# Minibinder substitutions against an actinomycete NADH pyrophosphatase

A strand glutamate marks this site on NADH pyrophosphatase from Actinomycetes: it forms a salt bridge with a binder lysine that reaches in among leucine, serine and glycine residues. The 81-residue minibinder also covers the target's N-terminal helix and several loops. All structures and binding outcomes here come from a model, and none has been measured.

Target sequence: MTVEELKTAVPRVQLVIGIIRRGNEILLVQESLGANGEILWSLPGGGVEDGELMHEALRREIQEETGLLIGDPVRTAFLMHIDSEQYPSALAVAFEIDEWSGSVAPGDDDIKQAAFFTLSDALKLLGELDSATQREPIVGYLTGGAAPGTTWLYRNRGKVETLVARW

Starting binder: ELKPDNMNPEEVAELIRREAPGFKVRVSDEGRLEFEPEDGIVVAERWRFYNFPKTLLLTLFLRDEDTGEEFIQRVAVKDVR

Backbone model:
Amino acid sequence: MTVEELKTAVPRVQLVIGIIRRGNEILLVQESLGANGEILWSLPGGGVEDGELMHEALRREIQEETGLLIGDPVRTAFLMHIDSEQYPSALAVAFEIDEWSGSVAPGDDDIKQAAFFTLSDALKLLGELDSATQREPIVGYLTGGAAPGTTWLYRNRGKVETLVARW
Amino acid sequence: ELKPDNMNPEEVAELIRREAPGFKVRVSDEGRLEFEPEDGIVVAERWRFYNFPKTLLLTLFLRDEDTGEEFIQRVAVKDVR
Repeated sequence: MTVEELKTAVPRVQLVIGIIRRGNEILLVQESLGANGEILWSLPGGGVEDGELMHEALRREIQEETGLLIGDPVRTAFLMHIDSEQYPSALAVAFEIDEWSGSVAPGDDDIKQAAFFTLSDALKLLGELDSATQREPIVGYLTGGAAPGTTWLYRNRGKVETLVARW
Repeated sequence: ELKPDNMNPEEVAELIRREAPGFKVRVSDEGRLEFEPEDGIVVAERWRFYNFPKTLLLTLFLRDEDTGEEFIQRVAVKDVR
């Protein structure tokens, strides 16, 4: 690697997100988010590691964050592709999970709490997320405002988040 | 338990080796991060962590030791453990 290659290296991030239900309730996790380290509720999930398929990464992350053992996804909830100045290309895929077992026990120091919330309470908590790129696909899926499997494309520059396309 | 704002230089170097192994980093006796590209030496004397959704960003403030040019590089950190 040369100095020029080091200057222009562009890391890529692949993320998986789980939507886990108990009756009419949805599992959320509480973690530090944003530049200020704000403690907020969001859907559980994390990064895909080398050698993992998306469902393997999701199973690992859910177990680490919540202690739950999940079955295979039943559908793709939504996909996000984000081009941002703060970090490079990000691809995130959210999955609906309808089979899981165990009892919620936050296992990760980065996760402050994990709990099931009614849809109404979950939407209130998720509405507090600062980034539209986080908030809009999740709320769209959970409320039925967007069809399952919708792809959301954002271009973010500075504080401006732009939805470029949606299909 | 290691938190991002309490990490010493060697702990930061370990994160870089894990998350961006192509950067090839060591820690100097003075506590600088030294990167050894084929055609020079690039150093960081300071860095900063920023929290993003499901991702921690490590921002490195870099200087090319041969030219004095300063630039920024970022490493996406999926797990600080």

Each mutant is made from, and compared with, the working design, meaning the best binder so far. Substitutions are always in the binder.

## The N-terminal helix and the edge around target G34

V42E, in binder strand 3, leaves a much weaker predicted binder. V42 rests against target V3 and L6, whereas the glutamate mutant cannot be placed reliably on the target. The likely cause is the cost of burying a charge against these nonpolar helix residues. V42 stays.

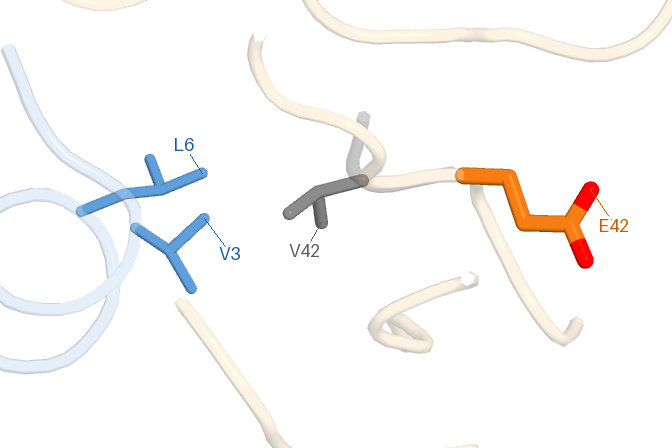
V42E laid onto the earlier pose near target V3 and L6, with the old side chain gray, the new one orange and target residues blue. In every panel, a dashed line is a polar contact in that particular model; the discussion ignores those that don't recur across predictions.

For D39F with N51Y, the model output is greatly impaired binding. Binder loop residue D39 lies against target T2 and V3 and hydrogen-bonds to the V3 backbone. N51, in strand 4, touches target L33 and pairs backbone to backbone with G34. The double mutant has no dependable pose. Aromatic rings may be too large for these close approaches, but neither substitution can be blamed alone, and both are dropped.

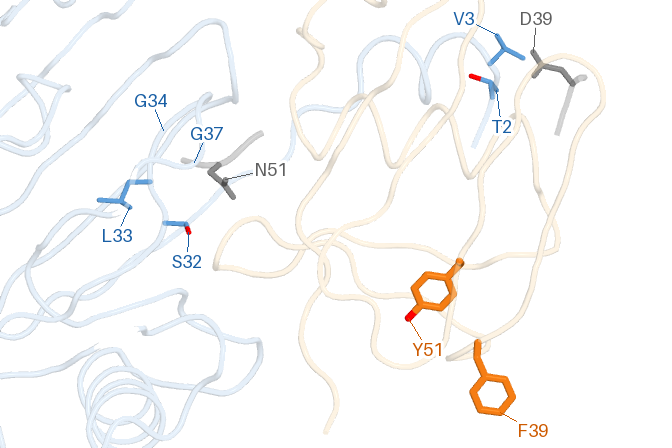
N51Y and D39F laid onto the earlier pose, with target T2, V3, S32, L33, G34 and G37.

## The rim near target D110 and A9

With the loop substitutions P4R and A20R, the complex is predicted to hold together far more tightly than with the working design. Neither original residue has a lasting contact with the target. R4 now forms a salt bridge with target D110, R20 hydrogen-bonds to the backbone of target A9, and binder Q73 adds a bond to the backbone of target K7. The long arginines plausibly reach partners that proline and alanine cannot, although this mutant does not separate their contributions. Both enter the working design.

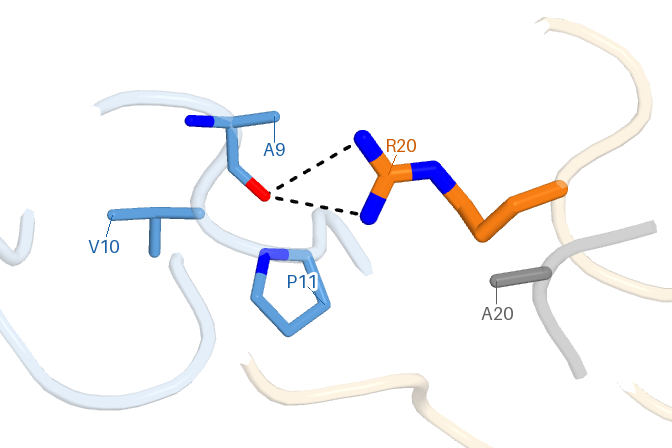
A20R beside target A9, V10 and P11.

Per the model, L2Y with N51S severely impairs recognition of the target. Loop residue L2 has no regular partner, while Y2 hydrogen-bonds to target D110. N51 bonds to the backbones of target S32 and G34 and touches L33, but S51 only grazes that stretch. Loosening this edge probably outweighs both the tyrosine's bond and a new contact between binder K54 and target G46, though the two substitutions are not tested apart. Neither is kept.

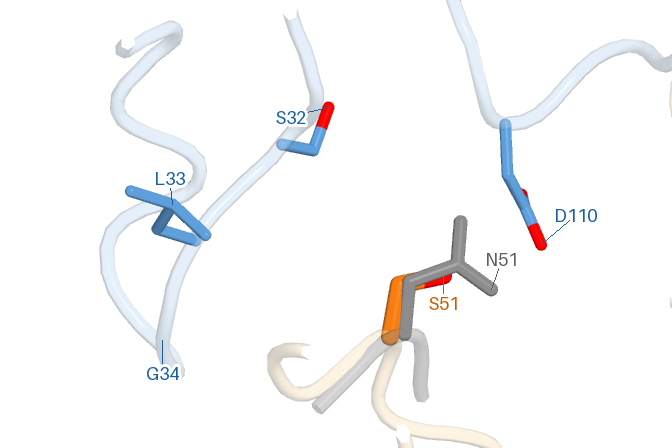
N51S with target S32, L33, G34 and D110.

## Along the helix and back to the rim

Predicted binding by the E69K mutant trails far behind that of the working design. E69, in strand 6, forms a salt bridge with target K7. Lysine finds no partner there, and binder K54 also loses some close contact with target E31. A positive charge presumably suits the neighborhood of K7 poorly, so E69 stays.

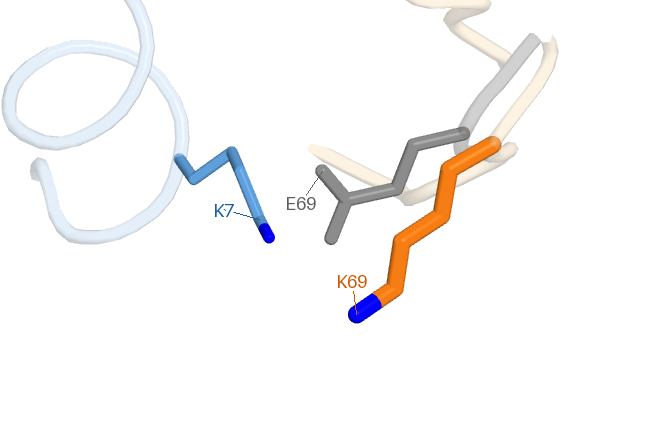
E69K and target K7.

P37S, in strand 2, makes the binder much weaker in the model. Serine still touches target T2 and V3, as proline does, so the local contacts do not explain the drop. Farther away, binder N51 loses its hold on target S32, L33 and G34, while binder L57 gains contact with target Y87 and R74 bonds to the backbone of target E85. The small, flexible serine may let the binder settle differently. It is not adopted.

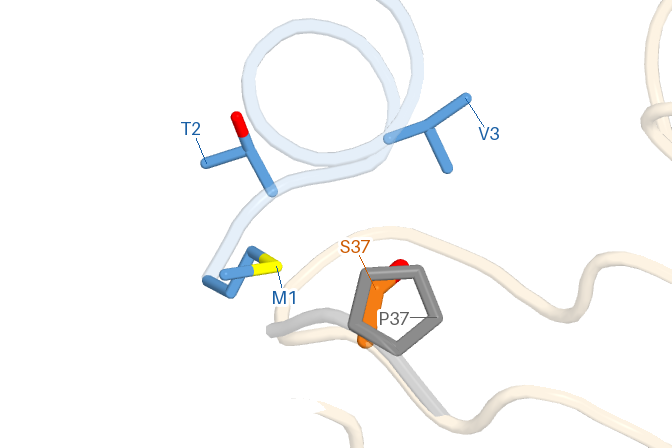
P37S near target M1, T2 and V3, with the old binder laid onto the new pose.

The model output for R4Y is impaired binding. The salt bridge from this loop position to target D110 disappears, tyrosine makes no persistent contact in its place, and binder Q73 loses its bond to the target K7 backbone. This single substitution suggests that the arginine's charge is useful beside the acidic target loop. R4 is retained.

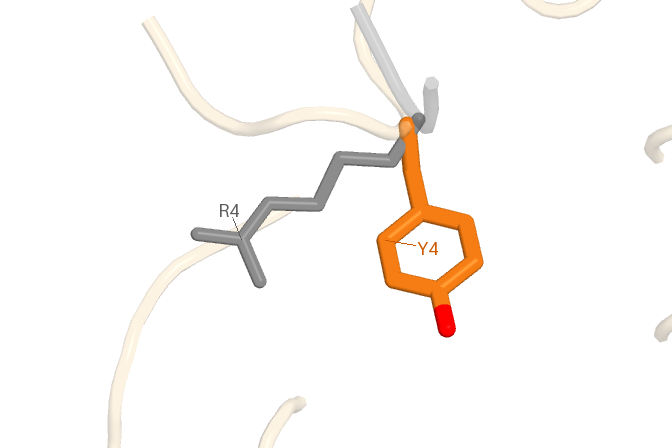
R4Y with the old binder laid onto the new pose and no target residue near enough to draw.

## The start of the helix

The P37T mutant is predicted to form a tighter complex than the working design. Threonine keeps proline's contacts with target T2 and V3. Around it, binder F71 takes over from V42 in touching V3, and binder E69 comes near the like-charged target E4. Given the serine result, threonine's extra methyl group and its preference for strands may be what matter. T37 joins the working design.

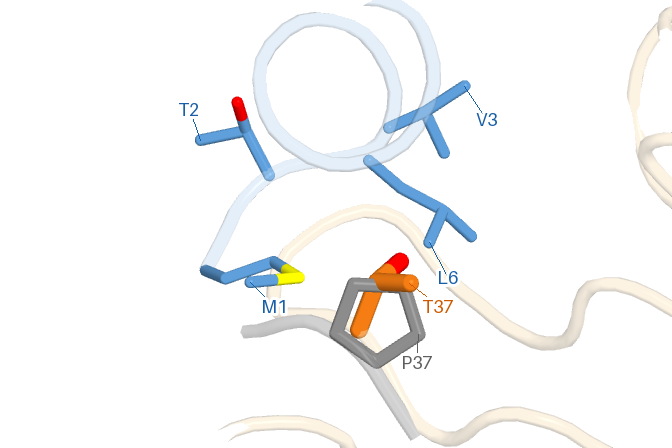
P37T with target M1, T2, V3 and L6.

According to the model, T37H sharply impairs recognition of the target. Threonine fits against target T2 and V3, but with histidine no trustworthy bound arrangement emerges. Together, the variants suggest that position 37 needs a compact side chain with some nonpolar surface: serine offers too little, and the histidine ring is too bulky. T37 stays.

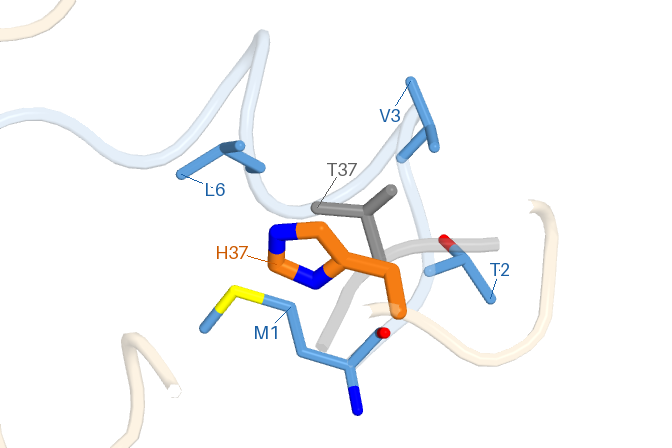
T37H with target M1, T2, V3 and L6.

## The pocket at target E31

Computed binding by the K54D mutant falls far short of the working design's. From its binder loop, K54 forms a salt bridge with target E31, hydrogen-bonds to S42 and the L43 backbone, and lies along L15 and G45. Aspartate keeps none of this. The binder shifts, leaving D54 near the like charges of target E61 and D110. A short acid appears to have neither the reach nor the charge for this pocket, and K54 is kept.

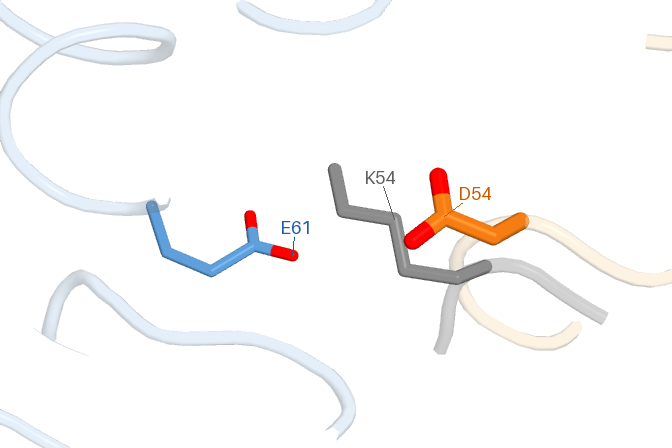
K54D near target E61, with the old binder laid onto the new pose.

## The backbone at the end of the helix

R4K with Q73V leaves a weaker predicted binder. In this working design R4 only brushes target D110, and K4 does the same. Q73, in strand 6, hydrogen-bonds to the backbones of target L6, K7 and A9, whereas valine offers only nonpolar contact with L6. Binder R20 also loses its bond to A9. The lost backbone bonds are the likelier cause, though a cost from R4K cannot be excluded. Neither substitution goes forward.

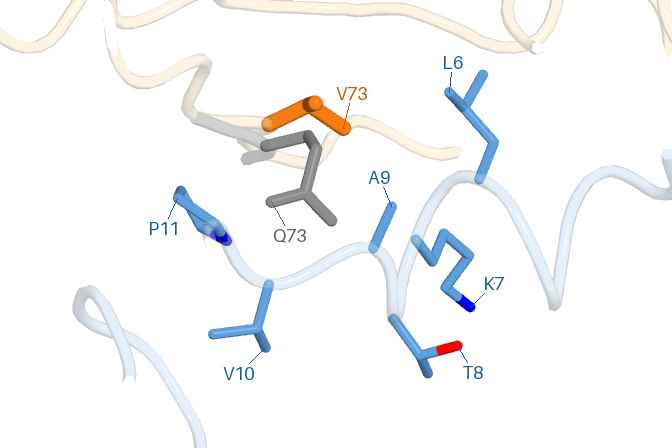
Q73V beside target L6, K7, T8, A9, V10 and P11.

For R20Y, the model returns heavily impaired binding. The loop arginine bonds to the target A9 backbone, while the tyrosine mutant has no reliable placement. The starting binder docks with alanine here and no such bond, so a poor fit of the rigid ring may add to the loss. R20 remains.

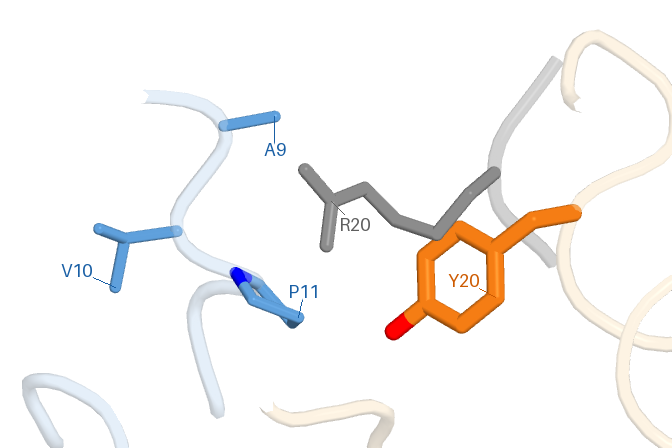
R20Y beside target A9, V10 and P11.

## The loops at target Y87 and A35

With T59E, in strand 5, the complex is expected to be tighter than with the working design. T59 makes no consistent contact, and E59 only skims target Y87. Elsewhere, binder E38, V42 and R48 gain contacts with target T2, V3 and A35, respectively, and binder E69 is no longer close to target E4. Binder F35 and F71 lose contacts with target L6 and V3. These scattered changes give no clear reason for the gain. E59 is carried forward.

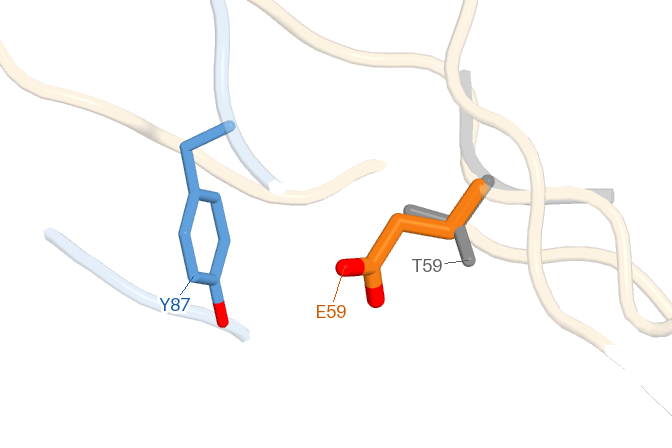
T59E and target Y87.

Per the model, R48L in strand 4 probably leaves recognition of the target intact. Arginine leans on target A35, and leucine does not. Binder F35 and L62 gain contact with target L6 and K54 adds a backbone hydrogen bond with target E31, while binder V42 loses target V3. The A35 contact seems dispensable or readily offset. The working design keeps R48.

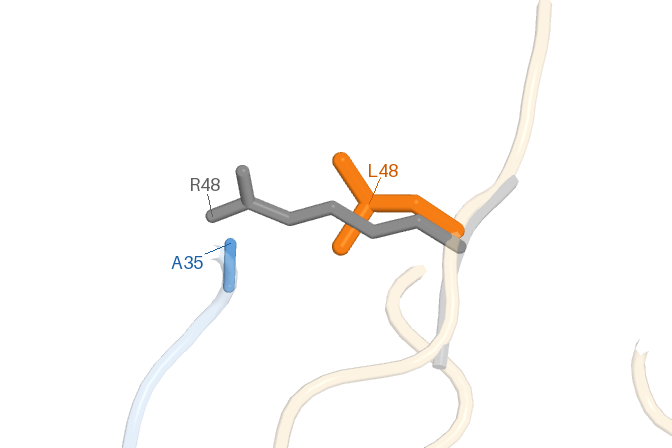
R48L and target A35.

## The helix face at target V3 and L6

Modelled binding by the mutant carrying D39N and L62F trails that of the working design. N39 preserves aspartate's contacts with target T2 and V3, including the backbone hydrogen bond. In strand 5, L62 scarcely reaches target L6, whereas F62 presses against it, and binder V42 loses its own contact with L6. The ring may crowd out V42, or the lost negative charge may matter at the start of a helix. This pair cannot distinguish the two explanations, and it is not kept.

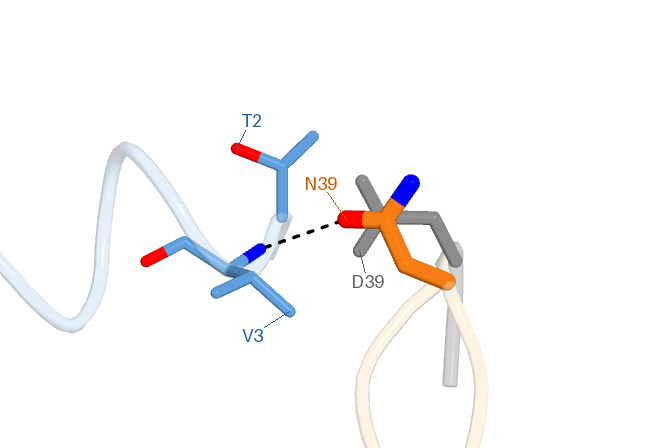
D39N with target T2 and V3.

D64A, also in strand 5, leaves a binder predicted to be about equally good. Aspartate sits against target V3, which alanine hardly reaches. Binder F71 gains contact with V3 as V42 loses it, and binder F35 and P53 pick up target L6 and L33. Other residues seem able to compensate for the smaller side chain. D64 stays.

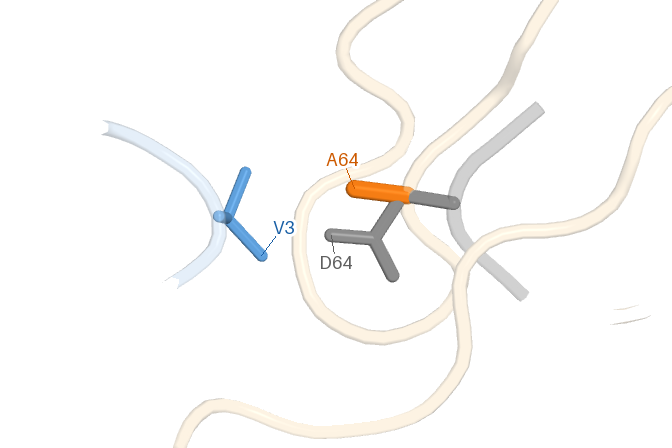
D64A and target V3.

## The whole interface

The best design overall carries P4R, A20R, P37T and T59E. It is predicted to bind far better than the start, and its interface is modelled with confidence.

Final binder: ELKRDNMNPEEVAELIRRERPGFKVRVSDEGRLEFETEDGIVVAERWRFYNFPKTLLLELFLRDEDTGEEFIQRVAVKDVR

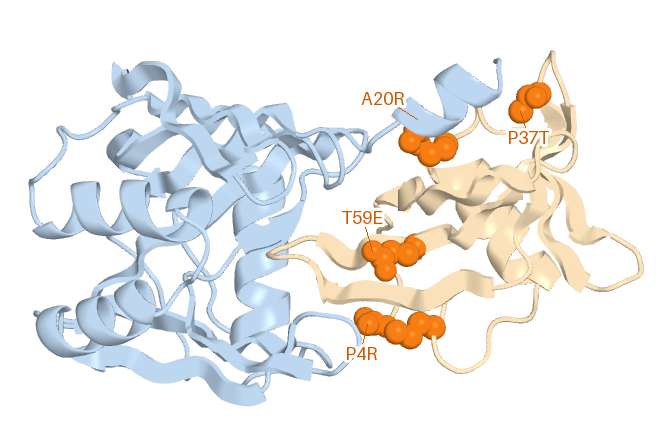
The final complex, with the target pale blue, the binder pale orange and the side chains that differ from the start as orange spheres.

## What the target wants from a binder

The predictions favor complementary charges: binder K54 in the pocket at target E31, E69 opposite target K7, and R4 near target D110. Along the target's N-terminal helix, they favor a nonpolar valine at binder position 42 and a compact residue at 37, where threonine ranks above proline. The long hydrogen-bond donors R20 and Q73 suit the exposed backbone where that helix ends. Binder D39 and N51 also hold target backbone, although they, like Q73, are tested only in double mutants. Glutamate is favored at 59 for no evident structural reason, while 48 tolerates leucine and 64 tolerates alanine.

The predictions disfavor charge reversal at 54 or 69, an acid at 42, serine or histidine at 37, and tyrosine at 4 or 20. On the weaker evidence of paired substitutions, they also caution against aromatic rings at 39, 51 or 62 and against shorter side chains at 51 or 73.